The target was an HTH HARE-type domain-containing protein from Bacteroidota.

Target sequence: MVEKREYVKRLGVFLHQNGTTMSITELADHLKRNHFKTDSGADYEGGRGTYGFISTTYDWLVAQGQQAEADSVAKAFTKPDGSYAY

Starting nanobody, numbered sequentially along the chain: QVQLVESGGGLVQPGGSLRLSCAASGITFVPVLMGWYRQAPGKQRELVARSTSGGSTNYADSVKGRFTISRDNDKSTVYLQMNSLKPEDTAVYYCNIGWLPRGSDDPGSSWGQGTQVTVSS

Folding the sequences together gives this model.
Amino acid sequence: MVEKREYVKRLGVFLHQNGTTMSITELADHLKRNHFKTDSGADYEGGRGTYGFISTTYDWLVAQGQQAEADSVAKAFTKPDGSYAY
Amino acid sequence: QVQLVESGGGLVQPGGSLRLSCAASGITFVPVLMGWYRQAPGKQRELVARSTSGGSTNYADSVKGRFTISRDNDKSTVYLQMNSLKPEDTAVYYCNIGWLPRGSDDPGSSWGQGTQVTVSS
Repeated sequence: MVEKREYVKRLGVFLHQNGTTMSITELADHLKRNHFKTDSGADYEGGRGTYGFISTTYDWLVAQGQQAEADSVAKAFTKPDGSYAY
Repeated sequence: QVQLVESGGGLVQPGGSLRLSCAASGITFVPVLMGWYRQAPGKQRELVARSTSGGSTNYADSVKGRFTISRDNDKSTVYLQMNSLKPEDTAVYYCNIGWLPRGSDDPGSSWGQGTQVTVSS
């Protein structure tokens, strides 16, 4: 759980620093290719569980006093229409 | 140890085309970013094109519509198709990968040695 949140934090910061984004579908595929599982133990598929995980990661970072990292996560991932997924 | 092998550079007339390739070896992880930068004499290195592991792309305005980046994640290879080349495109082109290894605090990146592209009549 914490490992997955930390990974997405670092990924969001990395994407923001490089001026780019991932779509929800790209993030799900990236997590699957790197052998992360949902909380239920399933593979990430087609964005399933990914919106909630982004939201949860953001809230966790704010609670840790890491607002800059939370903002990076909020701006790193997009919906199919191109708007931010958070 | 990551190794990047670039190819496809050369001399071409204005309006011509080239296809650059960069193969990454020594990695077991799909890089987050793969892309191309270029540096002309006396200028700073600038982003040309970049692709995420999921296929999202980012292009410099000066090449948009003329250059196309693609990548083959299974081969850890990135390509740059360069069409309608102009003298202003003359530069050394560098392959870059940016990765974020699972379990690491620091993102890694690696650069190739560069391949010369010259557009001249």

All structures and binding changes described here were predicted by computation, not observed in experiments.

## Design 1: R102S

R102S was predicted to weaken binding relative to the starting nanobody, the first reference. In CDR3, R102 had formed a salt bridge with target E3, hydrogen-bonded to the backbone of target N34 and H35, and rested against target F36. The variant could not be placed reliably, but serine probably lacked the charge and reach for this role.

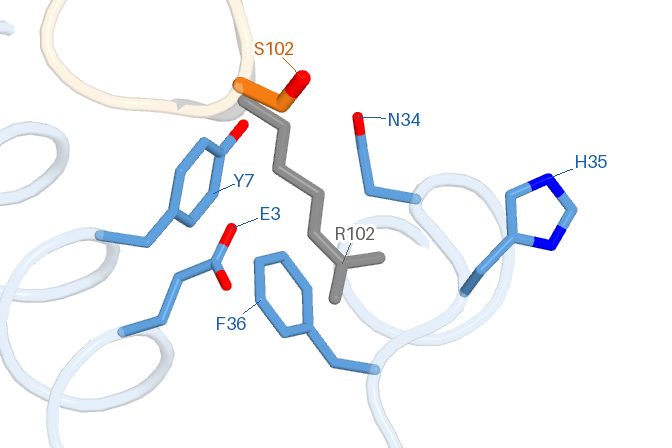
R102S near target E3, N34, H35 and F36, with the old side chain gray, the new one orange and target residues blue. Each close-up shows one of several predicted models, with close polar atoms joined by dashes; the text counts only contacts that most of the models share.

## Design 2: L100F+S104G

Predicted binding weakened with L100F+S104G. In the reference CDR3, L100 lay against target Y7, R10 and L11, while the S104 backbone hydrogen-bonded to target R10. No dependable complex emerged. A rigid ring may have fitted poorly, or glycine may have loosened the loop.

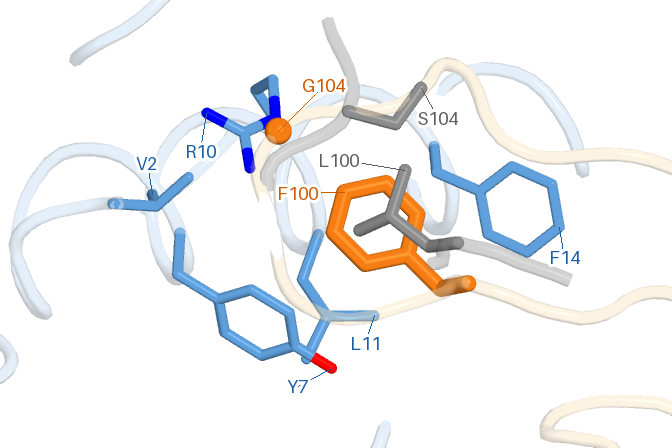
L100F+S104G beside target Y7, R10, L11 and F14.

## Design 3: R50Y

The CDR2 replacement R50Y was expected to weaken binding. R50 had leaned on target N18 and hydrogen-bonded to its backbone. Tyrosine's placement was uncertain, but its stiff ring plausibly could not imitate a long, flexible hydrogen-bond donor.

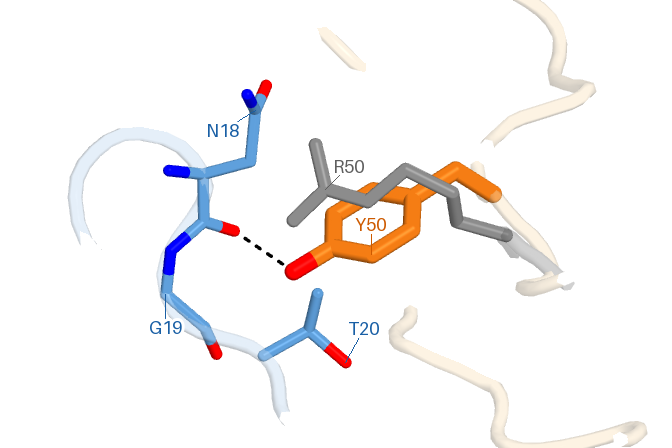
R50Y beside target N18, G19 and T20.

## Design 4: V32K+G55Y

Together, V32K+G55Y were predicted to weaken binding greatly. V32 in CDR1 had sat against target L11 and F14, whereas G55 in CDR2 only grazed target E26. Putting a charge on that hydrophobic patch was a likely cost, although the paired replacements and an unresolved binding mode left the cause open.

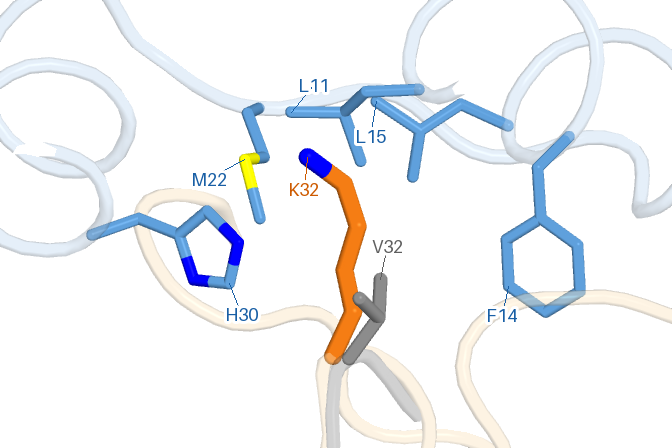
V32K, overlaid on the reference pose, near target L11, F14, L15, M22 and H30.

## Design 5: F29L+D105W

F29L+D105W weakened computed binding. F29 in CDR1 had only brushed target N34, as D105 in CDR3 had target R10. These marginal contacts did not explain the loss, and the variant gave no trustworthy structure.

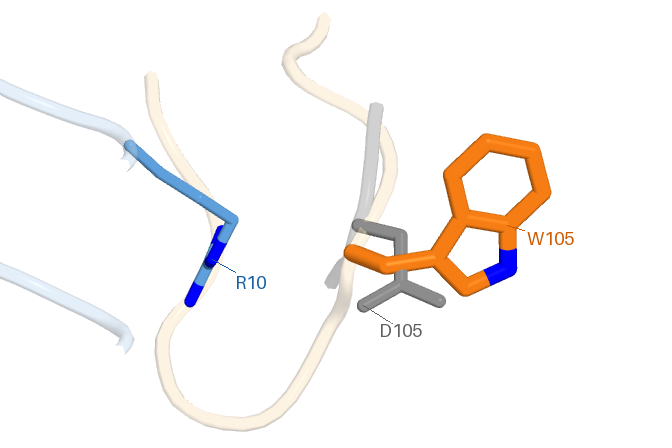
D105W next to target R10.

## Design 6: L100N

On its own, L100N was predicted to weaken binding sharply. Leucine had offered a nonpolar surface to target Y7, R10 and L11. The new arrangement was uncertain, but asparagine is similar in size and polar, which suggested that this site needed hydrophobic contact.

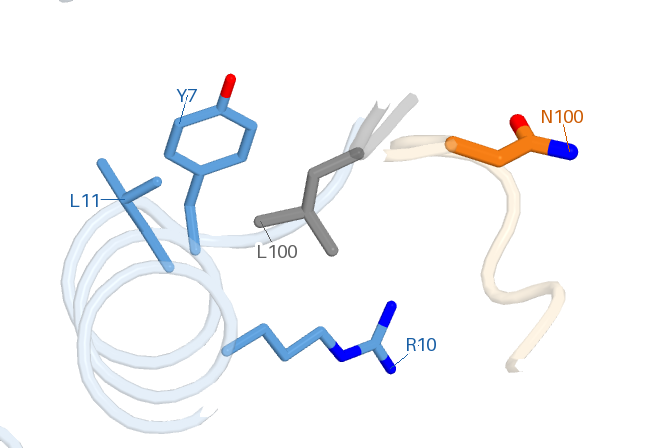
L100N among target Y7, R10 and L11.

## Design 7: R50Y+S104L

With R50Y+S104L, modelled binding weakened greatly. The reference had hydrogen bonds from R50 to the backbone of target N18 and from the S104 backbone to target R10; the variant could not be positioned with confidence. The loss exceeded that of R50Y alone, so S104L seemed to add a cost, perhaps because a hydrophobic side chain disturbed the loop.

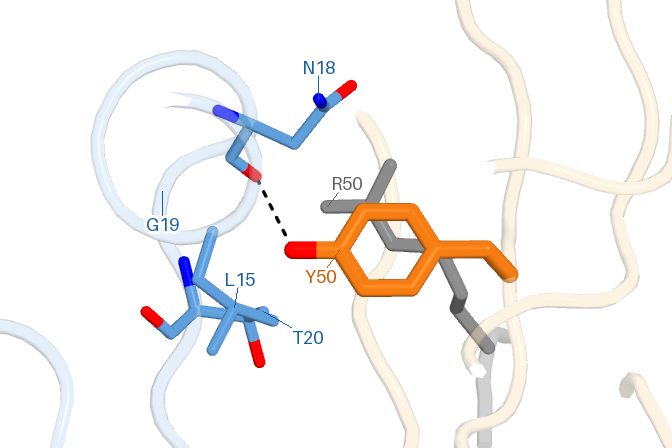
R50Y near target L15, N18, G19 and T20.

## Design 8: T52K+G98P+L100M

Binding was predicted to weaken with T52K+G98P+L100M. T52 in CDR2 had skimmed target T20, T21 and E26, G98 in CDR3 had skimmed target F14, and L100 had covered target Y7, R10 and L11. Proline might have distorted CDR3, or methionine fitted less snugly, but no reliable structure distinguished the possibilities. The starting nanobody remained the reference.

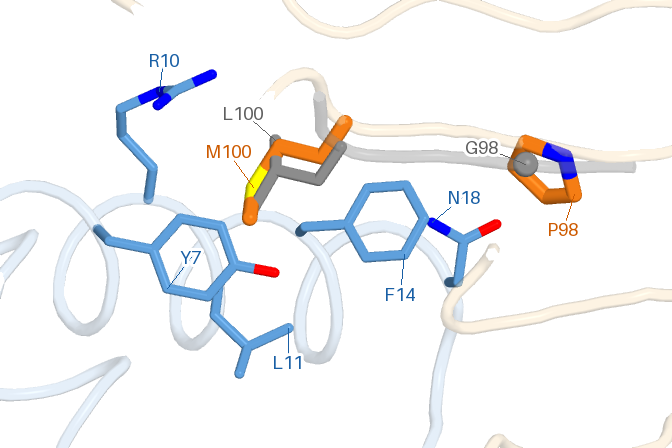
G98P+L100M with target Y7, R10, L11, F14 and N18.

## Design 9: L33F+G98K+D105N

L33F+G98K+D105N was predicted to strengthen binding and became the reference. In CDR1, F33 kept leucine's contacts with target F14 and N18 and also reached target T20. K98 lay against target F14, which glycine had hardly met, while N105 remained at the fringe of target R10. Elsewhere, the binder's V30 gained a backbone hydrogen bond to target N34, and framework N73 met target R33.

The larger ring and lysine's hydrocarbon stem plausibly covered the surface around target F14 more fully, though no replacement was tested alone.

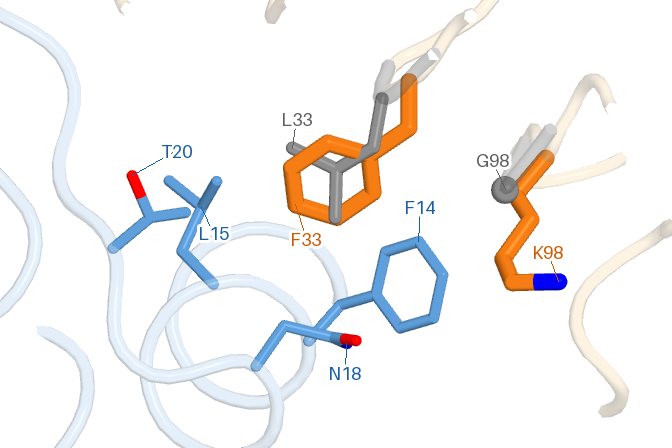
L33F+G98K beside target F14, L15, N18 and T20.

## Design 10: S53N+G55R+L100F

S53N+G55R+L100F markedly weakened predicted binding. In CDR2, N53 kept serine's hydrogen bond to target H30, added one to the backbone of target E26, and pressed against target M22 and H30. R55 gained packing and a backbone hydrogen bond with target E26, and F100 met target Y7, R10, L11 and F14, as leucine had.

However, binder S56 lost its hydrogen bond to target E26, and binder P107 lost contact with target F14. The bulkier side chains may have made their contacts at their neighbours' expense.

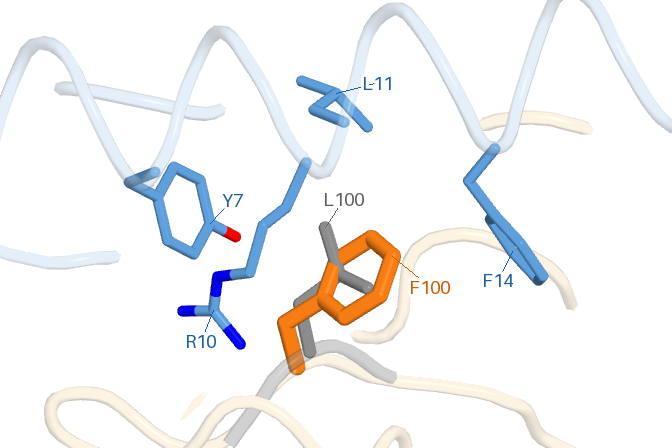
L100F among target Y7, R10, L11 and F14.

## Design 11: V30S

The CDR1 replacement V30S was expected to strengthen binding and was carried forward. Like valine, serine rested against target R33 and made a backbone hydrogen bond to target N34, so the contacts did not explain the gain. A small hydroxyl-bearing side chain may simply have suited these polar surroundings better.

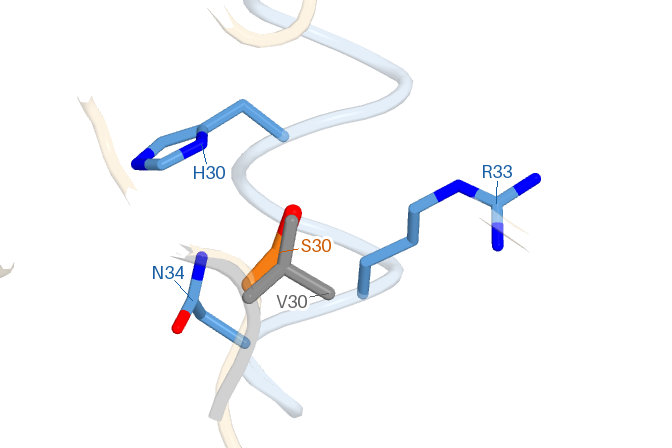
V30S near target H30, R33 and N34.

## Design 12: F29A

Computed binding weakened with F29A. Phenylalanine had lightly touched target R33 and N34, and alanine grazed only the latter. So small a difference hardly accounted for the result; the ring may instead have supported the shape of CDR1.

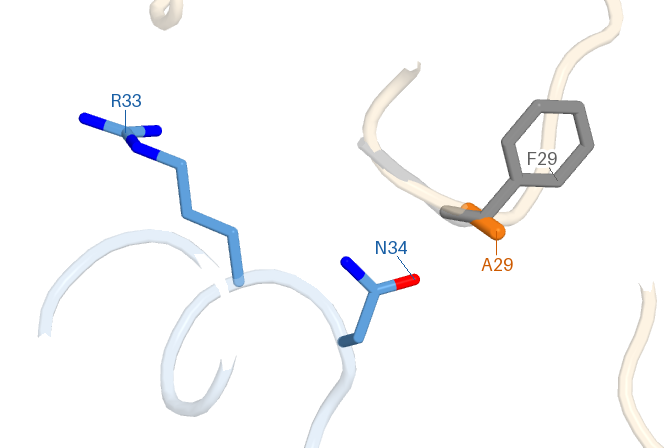
F29A beside target R33 and N34.

## Design 13: L100Y+R102L

L100Y+R102L was predicted to weaken binding severely. L100 had nestled among target Y7, R10, L11 and F14, while R102 engaged target E3, N34 and F36. No convincing complex was obtained. Leucine could not preserve the salt bridge to target E3, and tyrosine may have been too bulky or polar at position 100.

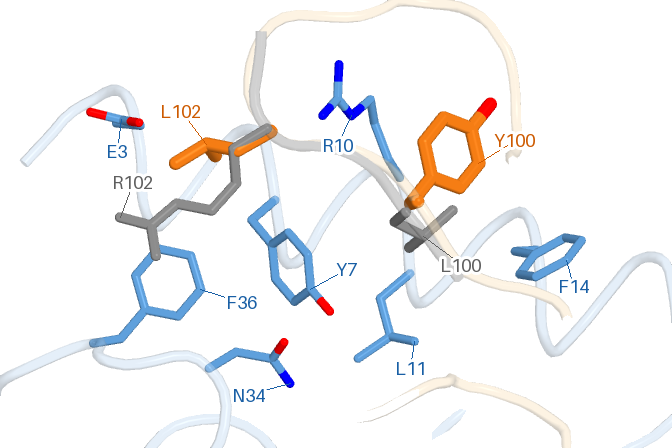
L100Y+R102L with target E3, Y7, R10, L11, F14, N34 and F36.

## Design 14: G55T+P107A

Modelled binding strengthened with G55T+P107A, and both replacements entered the reference. Where glycine had scarcely reached target E26, T55 hydrogen-bonded to it through both backbone and side chain. A107 in CDR3 kept proline's contact with target F14. Binder F33 also gained contact with target L15, and binder T52 with target M22. A hydroxyl donating to a carboxylate offered a reasonable explanation, although a CDR3 freed of this proline could also have contributed.

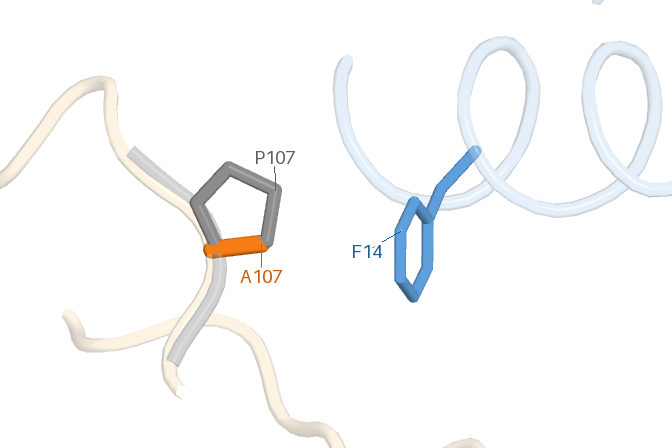
P107A next to target F14.

## Design 15: F33H+L100H+P101M

F33H+L100H+P101M greatly weakened predicted binding. F33 had spanned target F14, L15, N18 and T20, L100 had met target Y7, R10, L11 and F14, and the P101 backbone had hydrogen-bonded to target R10. The variant's orientation was unclear, but polar histidines probably matched the hydrophobic surface poorly, and losing proline may have altered CDR3.

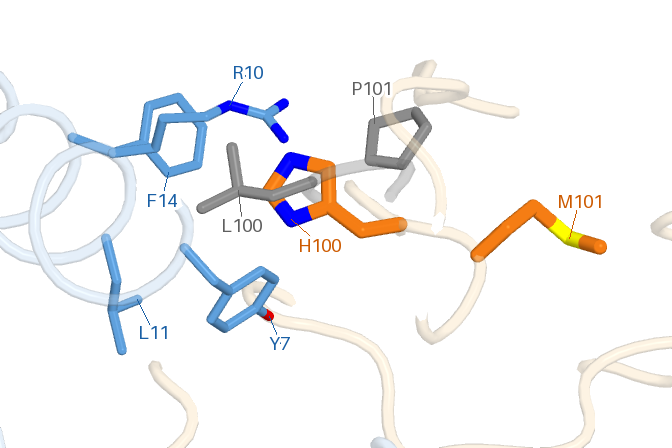
L100H+P101M, overlaid on the reference pose, near target Y7, R10, L11 and F14.

## Design 16: V32I+S53G+S104Q

V32I+S53G+S104Q was predicted to leave binding about unchanged and was not retained. I32 preserved valine's contacts with target L11 and F14, and Q104 kept the backbone hydrogen bond to target R10. Position 53, by then only loosely engaged, slipped away from target H30. The binder also lost F33's contact with target L15, T52's with target M22 and an R50 hydrogen bond to target N18. Either these mattered little or the replacements offset one another.

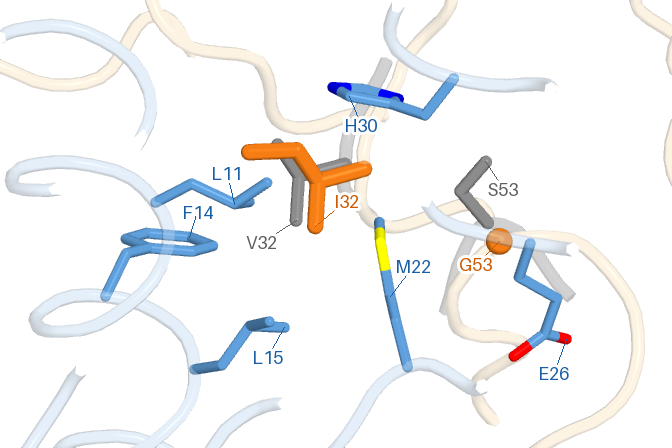
V32I+S53G with target L11, F14, L15, M22, E26 and H30.

## The resulting nanobody

Design 14 was the best overall. It carried V30S+L33F+G55T+G98K+D105N+P107A and was predicted to bind far more strongly than the start.

Final sequence: QVQLVESGGGLVQPGGSLRLSCAASGITFSPVFMGWYRQAPGKQRELVARSTSGTSTNYADSVKGRFTISRDNDKSTVYLQMNSLKPEDTAVYYCNIKWLPRGSNDAGSSWGQGTQVTVSS

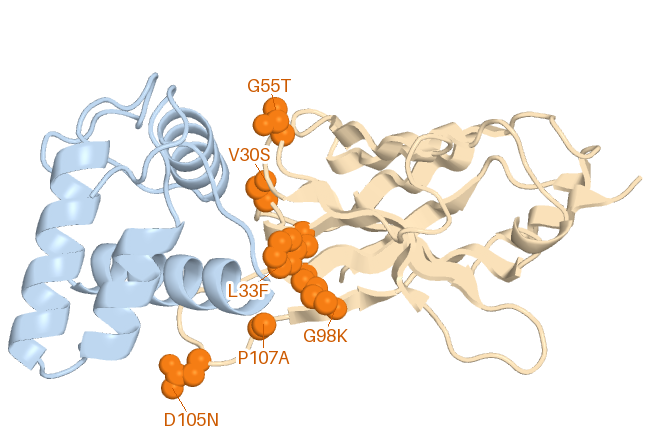
The final complex, with the target pale blue, the binder pale orange and side chains that differ from the start as orange spheres.

## What the target wanted

The predictions favored nonpolar cover for the target helix bearing Y7, L11, F14 and L15, supplied by binder V32, F33, L100, A107 and probably the stem of K98. Leucine suited position 100: every design replacing it lost predicted binding, though only asparagine was tested alone.

Around this core, they favored arginine at binder position 102 for target E3, N34 and F36, arginine at 50 for target N18, and serine over valine at 30. Threonine at 55, introduced alongside A107, gave target E26 a hydrogen-bond donor. The CDR3 backbone at 101, 104 and 106 held target R10, and framework D74 paired with target R33.

The predictions argued against polar or charged side chains at binder positions 32 and 100, rings at 100 and leucine at 104, largely on evidence from combined replacements. They also discouraged removing either arginine or trimming binder F29, despite its faint contact with the target.